The target was a PRC-barrel domain-containing protein from Candidatus Bathyarchaeota, possibly a single domain of it.

Target sequence: MKVGKLNGMSVITSDAYTLGEVDGAHTDINTWNITHLDIDLTKEATAELGFKKPFLGALTVCLPISAVEKVGDVITLNRTLLELKNLKECNAE

Starting nanobody, numbered sequentially along the chain: QVQLQESGGGLVQTGGSLRLSCKASGRTSSIVVMAWSRQAPGKQREFVASIIFPGGIKYYSGSVKGRFTVSRDNAKETVYLQMNDLKPEDSAVYYCAAAAADYGARSGSRIAYWGRGTQVTVSS

This is the structural model for those sequences.
């Protein structure tokens, strides 16, 4: 799959919450492996995970690729929403 | 677009068993995850079990693992929760939730589709 096809895909937790949509990916250039997906959170997910709502746009978090269960028409995760409460905002790198 | 109806709740004694059903109707072909959650009075809703439709992978909370089994009837768009060795702590309203792949129709704030719930009461 082309990496760019991931952008805009919806991301769904194992307990059926919509986390958000993919806005990019981080890669380790030494291995050329994707390590994280950049996820623009839904407003509901932002609130449920305890982040402050941004003034404009969406909050973007870094989701480790290890949380991905399956990539199809959407991305499904092997984590519940609560299990994702320790996600961090993505830096622009 | 998706409607969920739970059934199978009731009163049962400690150590007993119940089987809950969640029947999905509407635009069910796009459902990718169905999950069970529960809420006891005065407590927050908590995750119980789920099944991811592609691949059939199942998840369980630690409090129910080994006692509860989630399963799916593909022909009926129905998910079951078999609850064995029930304890008073399992008493709650049990909710079914579903997430669907149909994102072109919603720009959405909706995290999941939810059913109305079914009461499970486990007596001492």
């Amino acid at each position: 799959m082309k990496v760019g096809k991931l952008n805009g895909m919806s991301v769904i937790t194992s307990d059926a919450y919509t986390l958000g949509e993919v806005d990019g990916a981080h890669t380790d250039i030494n291995t050329w492996n994707i390590t994280h997906l950049d996820i623009d959170l839904t407003k509901e997910a932002t609130a449920e995970l305890g982040f402050k709502k941004p003034f404009l746009g969406a909050l973007t978090v870094c989701l480790p690729i290890s949380a991905v269960e399956k990539v199809g028409d959407v991305i499904t995760l092997n984590r519940t929403l609560l299990e994702l409460k320790n996600l961090k905002e993505c830096n622009a790198e | 677009q998706v409607q969920l109806q739970e059934s199978g709740g009731g009163l049962v004694q400690t150590g007993g068993s119940l089987r809950l059903s969640c029947k999905a109707s509407g635009r069910t072909s796009s459902i990718v995850v169905m999950a069970w959650s529960r809420q006891a009075p005065g407590k927050q809703r908590e995750f119980v079990a789920s099944i991811i439709f592609p691949g059939g992978i199942k998840y369980y909370s630690g409090s129910v693992k080994g006692r509860f089994t989630v399963s799916r009837d593909n022909a009926k768009e129905t998910v079951y929760l078999q609850m064995n060795d029930l304890k008073p702590e399992d008493s709650a309203v049990y909710y079914c939730a579903a997430a669907a792949a149909d994102y072109g129709a919603r720009s959405g704030s909706r995290i999941a589709y939810w059913g109305r719930g079914t009461q499970v009461t486990v007596s001492s």

All structures and binding changes reported here were predicted by a computational model, and none was observed experimentally.

The predicted outcome of Ala99→Lys + Gly108→Lys + Ala112→Leu, all in the binder's CDR3, was a large loss of target engagement relative to the starting design. Ala99 had rested against target Ile12 and Ala16, Ala112 had touched Ala16, and Gly108 had made no stable contact. The mutant could not be placed reliably on the target. Larger side chains may have crowded the area around Ala16, but the three effects could not be separated.

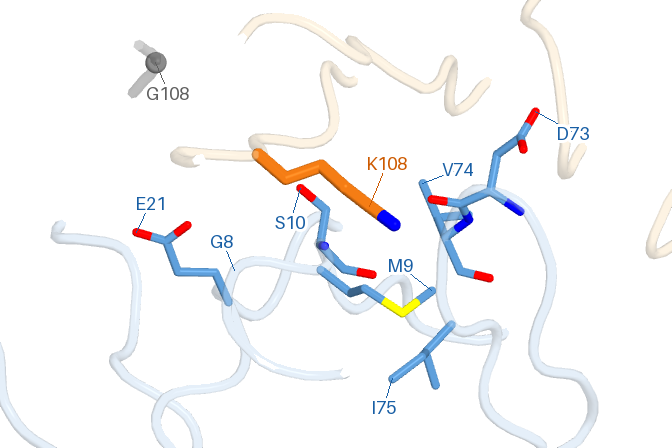
Gly108→Lys overlaid on the earlier pose near target Ser10, Glu21, Asp73 and Val74, with the old side chain gray, the new one orange and target residues blue. The close-ups each come from a single predicted structure, whose polar contacts are dashed; the text follows the consensus of the predictions, so the two can differ.

Compared with the starting design, the binder carrying Ile57→Thr + Ala101→Arg + Tyr103→Arg showed essentially no change in predicted affinity. In CDR2, Thr57 kept the contact with target Glu69 and added a hydrogen bond to it. In CDR3, Arg101 lay against target Asp73 and Val74, which alanine had only grazed, while Arg103 lost the tyrosine's marginal contact with Thr18. The added contacts brought no net benefit, and the starting design was retained.

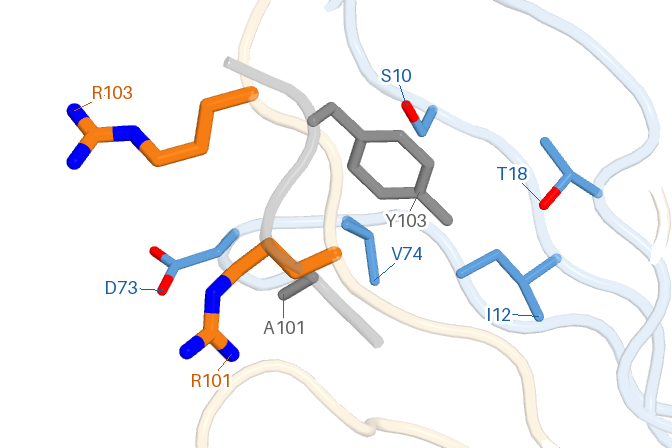
Ala101→Arg + Tyr103→Arg with target Ser10, Ile12, Thr18, Asp73 and Val74.

The computed affinity of the Ala112→Leu mutant came out far behind that of the starting design. The small CDR3 alanine had sat against target Ala16, and with leucine there the model found no dependable binding mode. The starting arrangement probably could not accommodate the larger side chain, and this change alone could have accounted for the first mutant's loss.

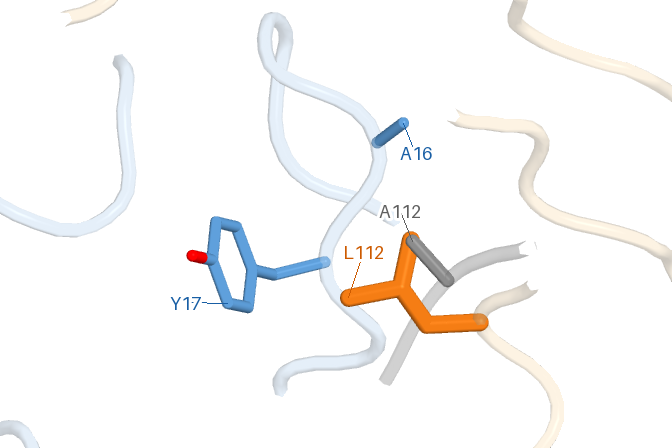
Ala112→Leu with target Ala16 and Tyr17.

For Gly55→Asp + Ala99→Asn + Ala112→Leu, the modelled outcome was a large improvement in target engagement. In CDR2, where glycine had made no lasting contact, Asp55 formed a salt bridge with target Lys70. Asn99 kept the alanine's contacts with target Ile12 and Ala16, and its amide added hydrogen bonds to the Ala16 backbone and Thr18. Leu112 reached target Tyr17 as well as Ala16. The binder also shifted, bringing its Val32 against target Ile12 and its Arg110 against Ser10 and Ile12, while its Pro54 left Lys70.

Since leucine alone had been harmful, the new polar contacts may have supported a pose with room for it, although no single change could be credited. All three were carried forward in the best design so far.

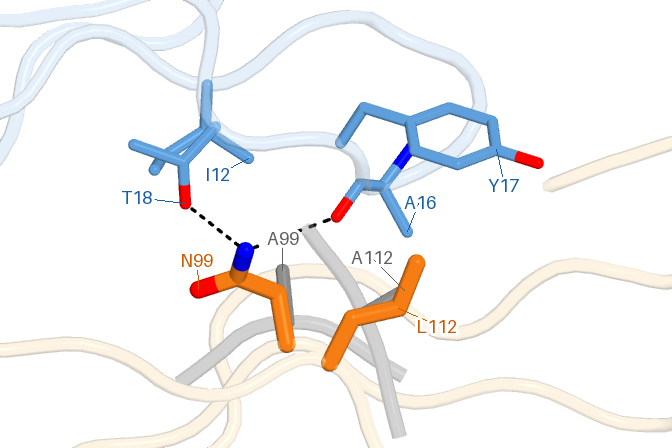
Ala99→Asn + Ala112→Leu with target Ile12, Ala16, Tyr17 and Thr18.

Relative to the best design so far, the binder carrying Ser50→Gln showed a large loss of predicted affinity. This CDR2 serine had hydrogen-bonded to the backbone of target Ser14, and the mutant had no well-defined position on the target. Glutamine can also form hydrogen bonds, but it was probably too long for a gap suited to a short hydroxyl side chain.

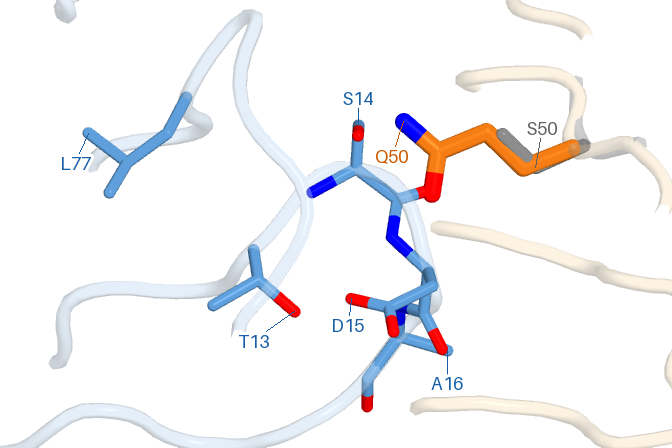
Ser50→Gln overlaid on the earlier pose, with target Thr13, Ser14, Asp15 and Ala16.

The predicted affinity of the Ile52→Phe mutant came out ahead of the best design so far. At this CDR2 position, isoleucine had touched only target Thr76, whereas the phenyl ring extended across Ile12, Ser14 and Thr76. Binder Val32 lost contact with target Ile12, Ala35 lost contact with Asp15, and Asn99 no longer nestled against Ala16, though it kept its hydrogen bonds. Broader nonpolar coverage by the ring apparently outweighed these losses. Phe52 was kept, and this mutant became the best design so far.

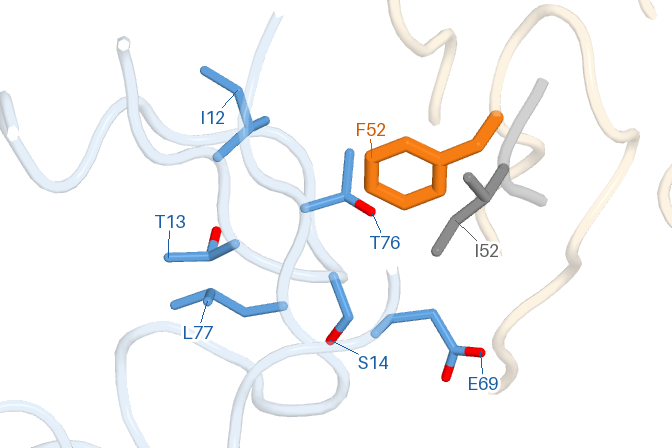
Ile52→Phe with target Ile12, Ser14, Glu69 and Thr76.

The computed outcome of Ser50→His + Phe52→Tyr + Leu112→Phe was a large loss of target engagement, and no reliable complex emerged. The changes enlarged the binder residues that had met the target's Ser14 backbone, the patch around Ile12 and Thr76, and Ala16 and Tyr17, respectively. Crowding by His50 would have matched the glutamine result, but either of the other changes could have contributed.

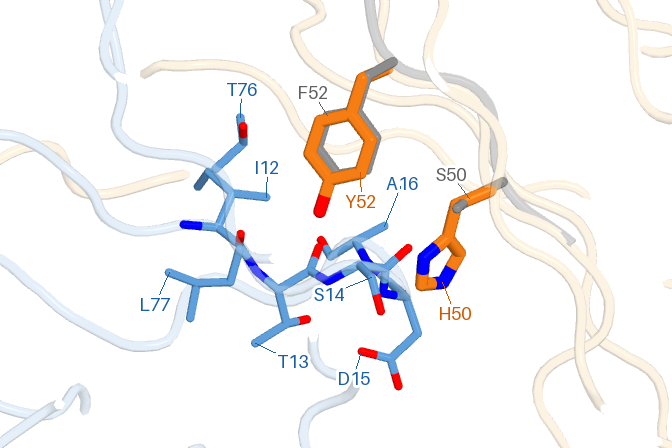
Phe52→Tyr + Ser50→His overlaid on the earlier pose, with target Ile12, Ser14, Asp15 and Thr76.

In comparison with the best design so far, the binder carrying Leu112→His showed a loss of modelled affinity. Histidine kept the contacts with target Ala16 and Tyr17 and added a hydrogen bond to the Ala16 backbone. Binder Val32 and Ala35 regained their earlier contacts, but Phe52 came away from target Ile12, and Asp55 approached the like-charged target Glu69. The extra hydrogen bond apparently did not repay these disturbances and the cost of placing a more polar group at the interface.

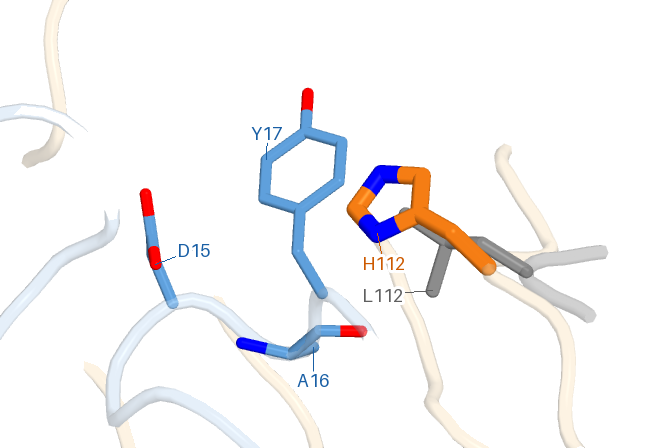
Leu112→His with target Asp15, Ala16 and Tyr17.

The expected affinity of the Arg110→Asp mutant came out behind that of the best design so far. The CDR3 arginine had lain against target Ser10 and Val74. Aspartate instead contacted target Thr18 and Glu44, hydrogen-bonding to Thr18 and, through its own backbone, to Glu44. The pose shifted, and binder Asn99 lost contact with target Ile12. Giving up those contacts and placing an acid beside a glutamate may have cost more than the hydrogen bonds returned.

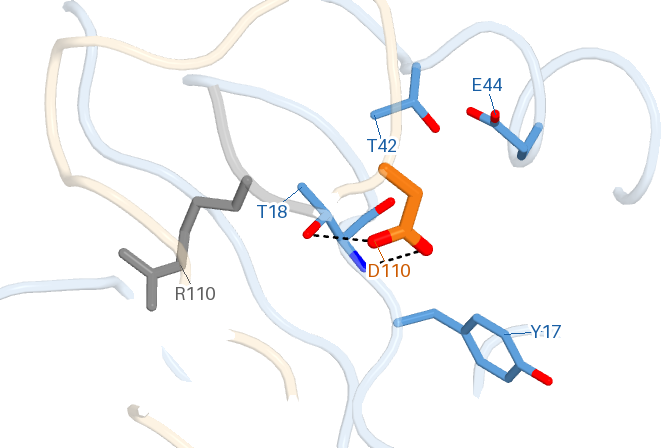
Arg110→Asp with target Tyr17, Thr18, Thr42 and Glu44, the old binder overlaid on the new pose.

For Tyr59→Ser, the predicted outcome was a large loss of target engagement. This CDR2 tyrosine had covered target Ser14 and Asn78 while hydrogen-bonding to Glu69, and without it the binder's placement became uncertain. Serine retained a hydroxyl but presumably lacked both the reach to use it and the surface provided by the ring.

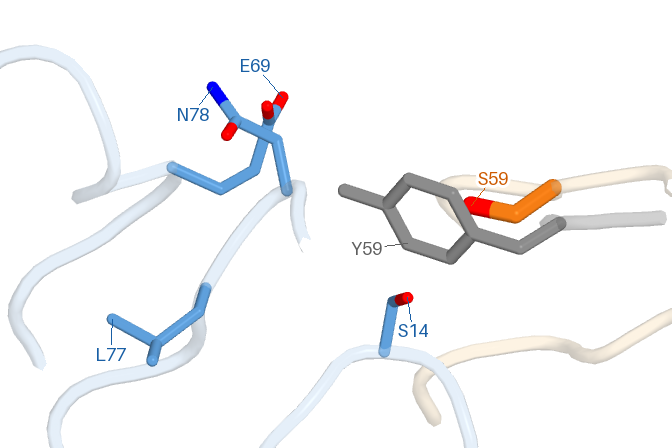
Tyr59→Ser with target Ser14, Glu69, Leu77 and Asn78.

Against the best design so far, the binder carrying Tyr59→Arg showed a loss of computed affinity. Arginine kept only the contact with target Asn78 and, despite its positive charge, did not pair with Glu69. As in the His112 mutant, binder Val32 and Ala35 regained contacts, while Phe52 left target Ile12 and Asp55 neared Glu69. A long side chain seemed to replace tyrosine better than serine had, but only in part.

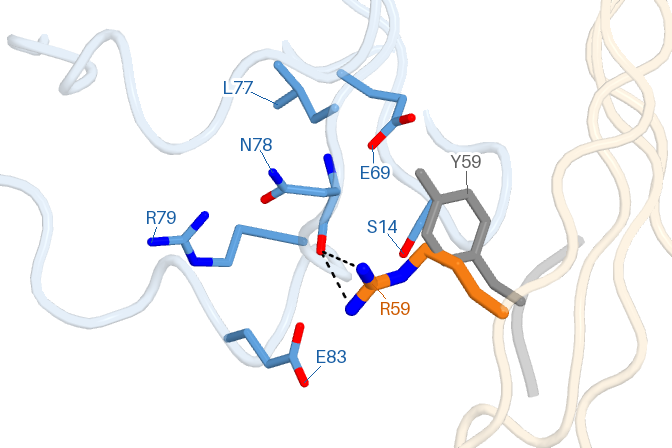
Tyr59→Arg with target Ser14, Glu69, Asn78 and Glu83.

The modelled affinity of the Phe52→Glu mutant came out far behind that of the best design so far. The ring that had spanned target Ile12, Ser14 and Thr76 was gone, and the model did not settle on a bound arrangement. A carboxylate was probably a poor match for this uncharged patch, particularly with target Glu69 nearby.

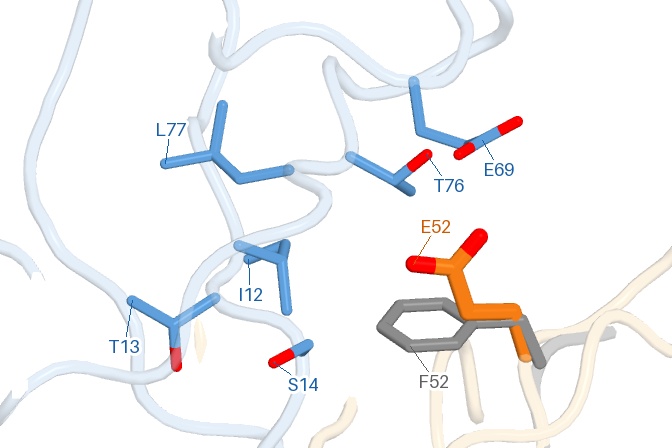
Phe52→Glu overlaid on the earlier pose, with target Ile12, Ser14, Glu69 and Thr76.

The predicted outcome of Phe52→His + Asp55→Glu + Asn99→Met was a large loss of target engagement, with no trustworthy model of the complex. Histidine put a smaller, polar ring at the position facing target Ile12, and glutamate lengthened the acid that had paired with Lys70. Methionine could not reproduce the asparagine's hydrogen bonds to the target's Ala16 backbone and Thr18. Any of these could have been responsible.

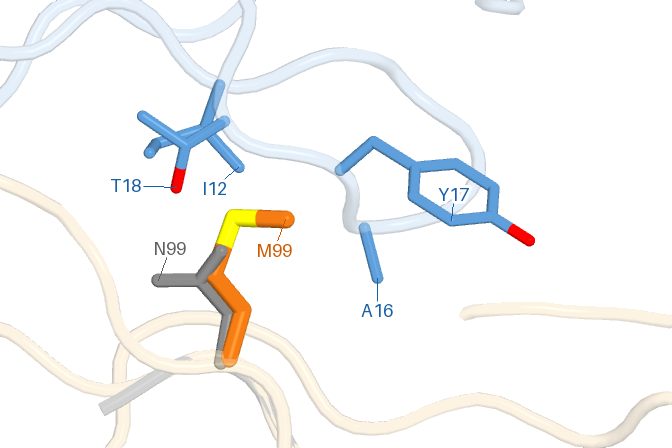
Asn99→Met overlaid on the earlier pose, with target Ile12, Ala16, Tyr17 and Thr18.

Compared with the best design so far, the binder carrying Ala35→Asn + Ser50→Asp + Asp55→Tyr showed a large loss of expected affinity. Its position on the target was unresolved. Ala35, in CDR1, had only brushed target Asp15 and Ala16. Asp50 introduced a negative charge where serine had bonded to the target's Ser14 backbone, close to Asp15, and Tyr55 removed the charge that had paired with Lys70. Both were plausible causes, but neither was tested alone.

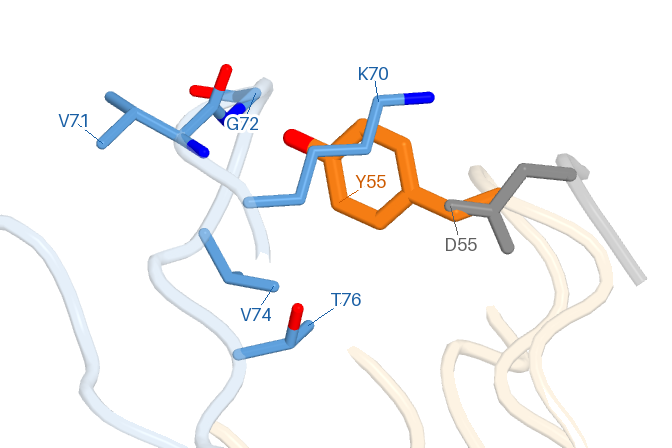
Asp55→Tyr overlaid on the earlier pose, with target Lys70, Val74 and Thr76.

The predicted affinity of the Tyr59→Lys mutant came out behind that of the best design so far. Lysine maintained contact with target Ser14 and Asn78 but made no bond to Glu69. The neighboring contacts rearranged as they had with Arg59, and binder Asp55 also lost its salt bridge to target Lys70. Together, the substitutions at position 59 suggested that tyrosine's ring and well-placed hydroxyl were worth more than a positive charge.

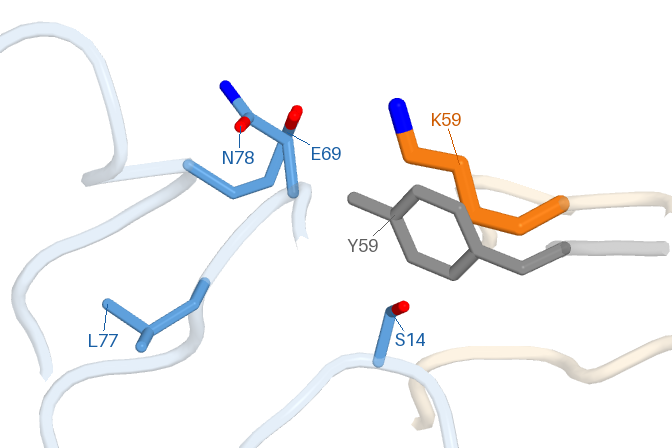
Tyr59→Lys with target Ser14, Glu69, Leu77 and Asn78.

For Ala35→Ser + Asp55→Thr + Arg110→Lys, the computed outcome was a large loss of target engagement, and no convincing bound structure was obtained. Ser35 added a hydroxyl near target Asp15, and Lys110 kept the charge but not the shape of the arginine that had met Ser10 and Val74. Thr55 could not form the salt bridge to target Lys70. That was the clearest chemical loss, although its share of the effect was unknown.

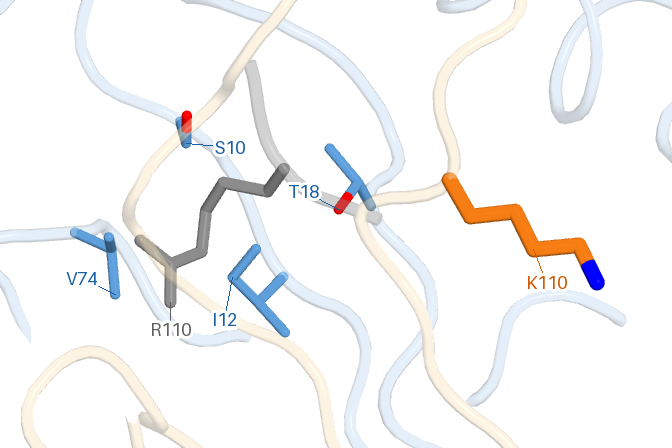
Arg110→Lys overlaid on the earlier pose, with target Ser10, Ile12, Thr18 and Val74.

Relative to the best design so far, the binder carrying Ser50→Ala + Phe52→Trp + Leu112→Met showed a large loss of modelled affinity. No binding mode was well supported. Alanine removed the hydroxyl that had bonded to the target's Ser14 backbone, tryptophan enlarged the ring facing Ile12 and Thr76, and methionine replaced the branched side chain beside Ala16 and Tyr17. The lost hydrogen bond or crowding may have mattered, but the causes could not be distinguished.

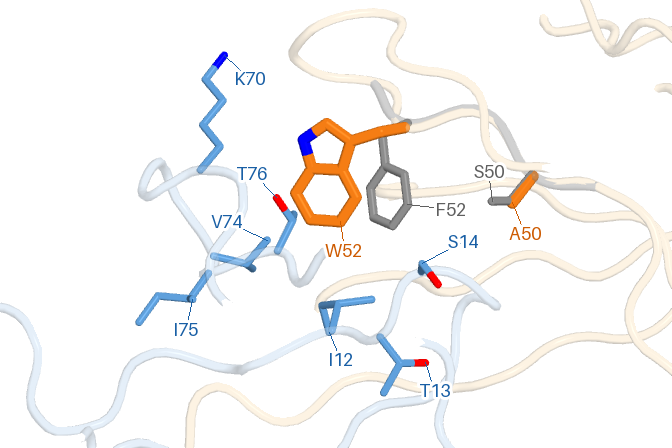
Phe52→Trp + Ser50→Ala overlaid on the earlier pose, with target Ile12, Ser14, Val74 and Thr76.

The predicted affinity of the Val32→Gly mutant came out behind that of the best design so far. This CDR1 valine had made a hydrophobic contact with target Val74, which glycine could not sustain. A new hydrogen bond from the backbone of binder Arg110 to target Thr18 apparently did not compensate, and glycine may also have loosened the loop.

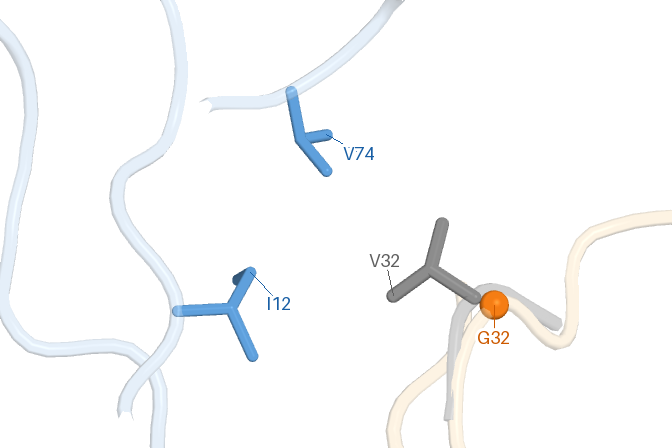
Val32→Gly with target Ile12 and Val74.

The best design overall carried Ile52→Phe + Gly55→Asp + Ala99→Asn + Ala112→Leu. It was predicted to bind far better than the starting nanobody, and its interface was modelled with confidence.

Final sequence: QVQLQESGGGLVQTGGSLRLSCKASGRTSSIVVMAWSRQAPGKQREFVASIFFPDGIKYYSGSVKGRFTVSRDNAKETVYLQMNDLKPEDSAVYYCAANAADYGARSGSRILYWGRGTQVTVSS

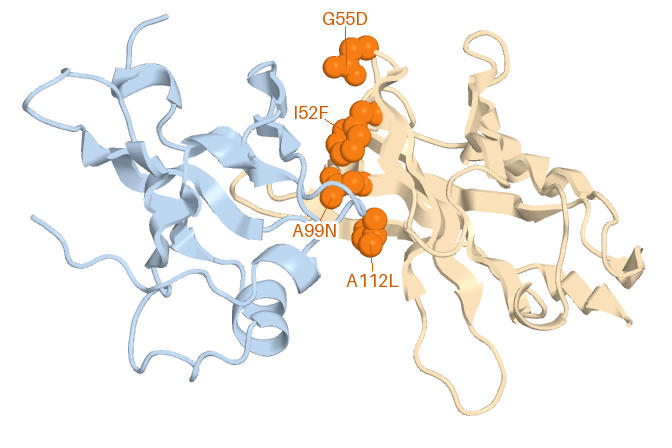
The whole final complex, with the target pale blue, the binder pale orange and side chains that differ from the start shown as orange spheres.

Overall, the predictions favored a closely fitted CDR2 against this target. Single changes supported phenylalanine at binder position 52 over target Ile12, Ser14 and Thr76, and tyrosine at 59 to cover Ser14 and Asn78 while bonding to Glu69. They also supported a short hydrogen-bonding serine at 50 beside the target's Ser14 backbone. Outside CDR2, they favored valine at binder position 32 against target Val74, and arginine over aspartate at 110 against Ser10 and Val74.

Three further binder residues were favored as a set: acidic Asp55 opposite target Lys70, the small amide of Asn99 bonding to the Ala16 backbone and Thr18, and hydrophobic Leu112 against Ala16 and Tyr17. Binder Val33, Phe47 and Ile57 completed the interface, touching target Ala16, Asp15 with Thr80, and Glu69, respectively, but were never changed alone.

The predictions argued against a longer side chain at binder position 50, an acid at 52 or 110, a small or basic residue at 59, glycine at 32, histidine at 112, and introducing Leu112 without its partner changes. Extra hydrogen bonds brought no predicted gain when they came at the expense of existing contacts around target Ile12.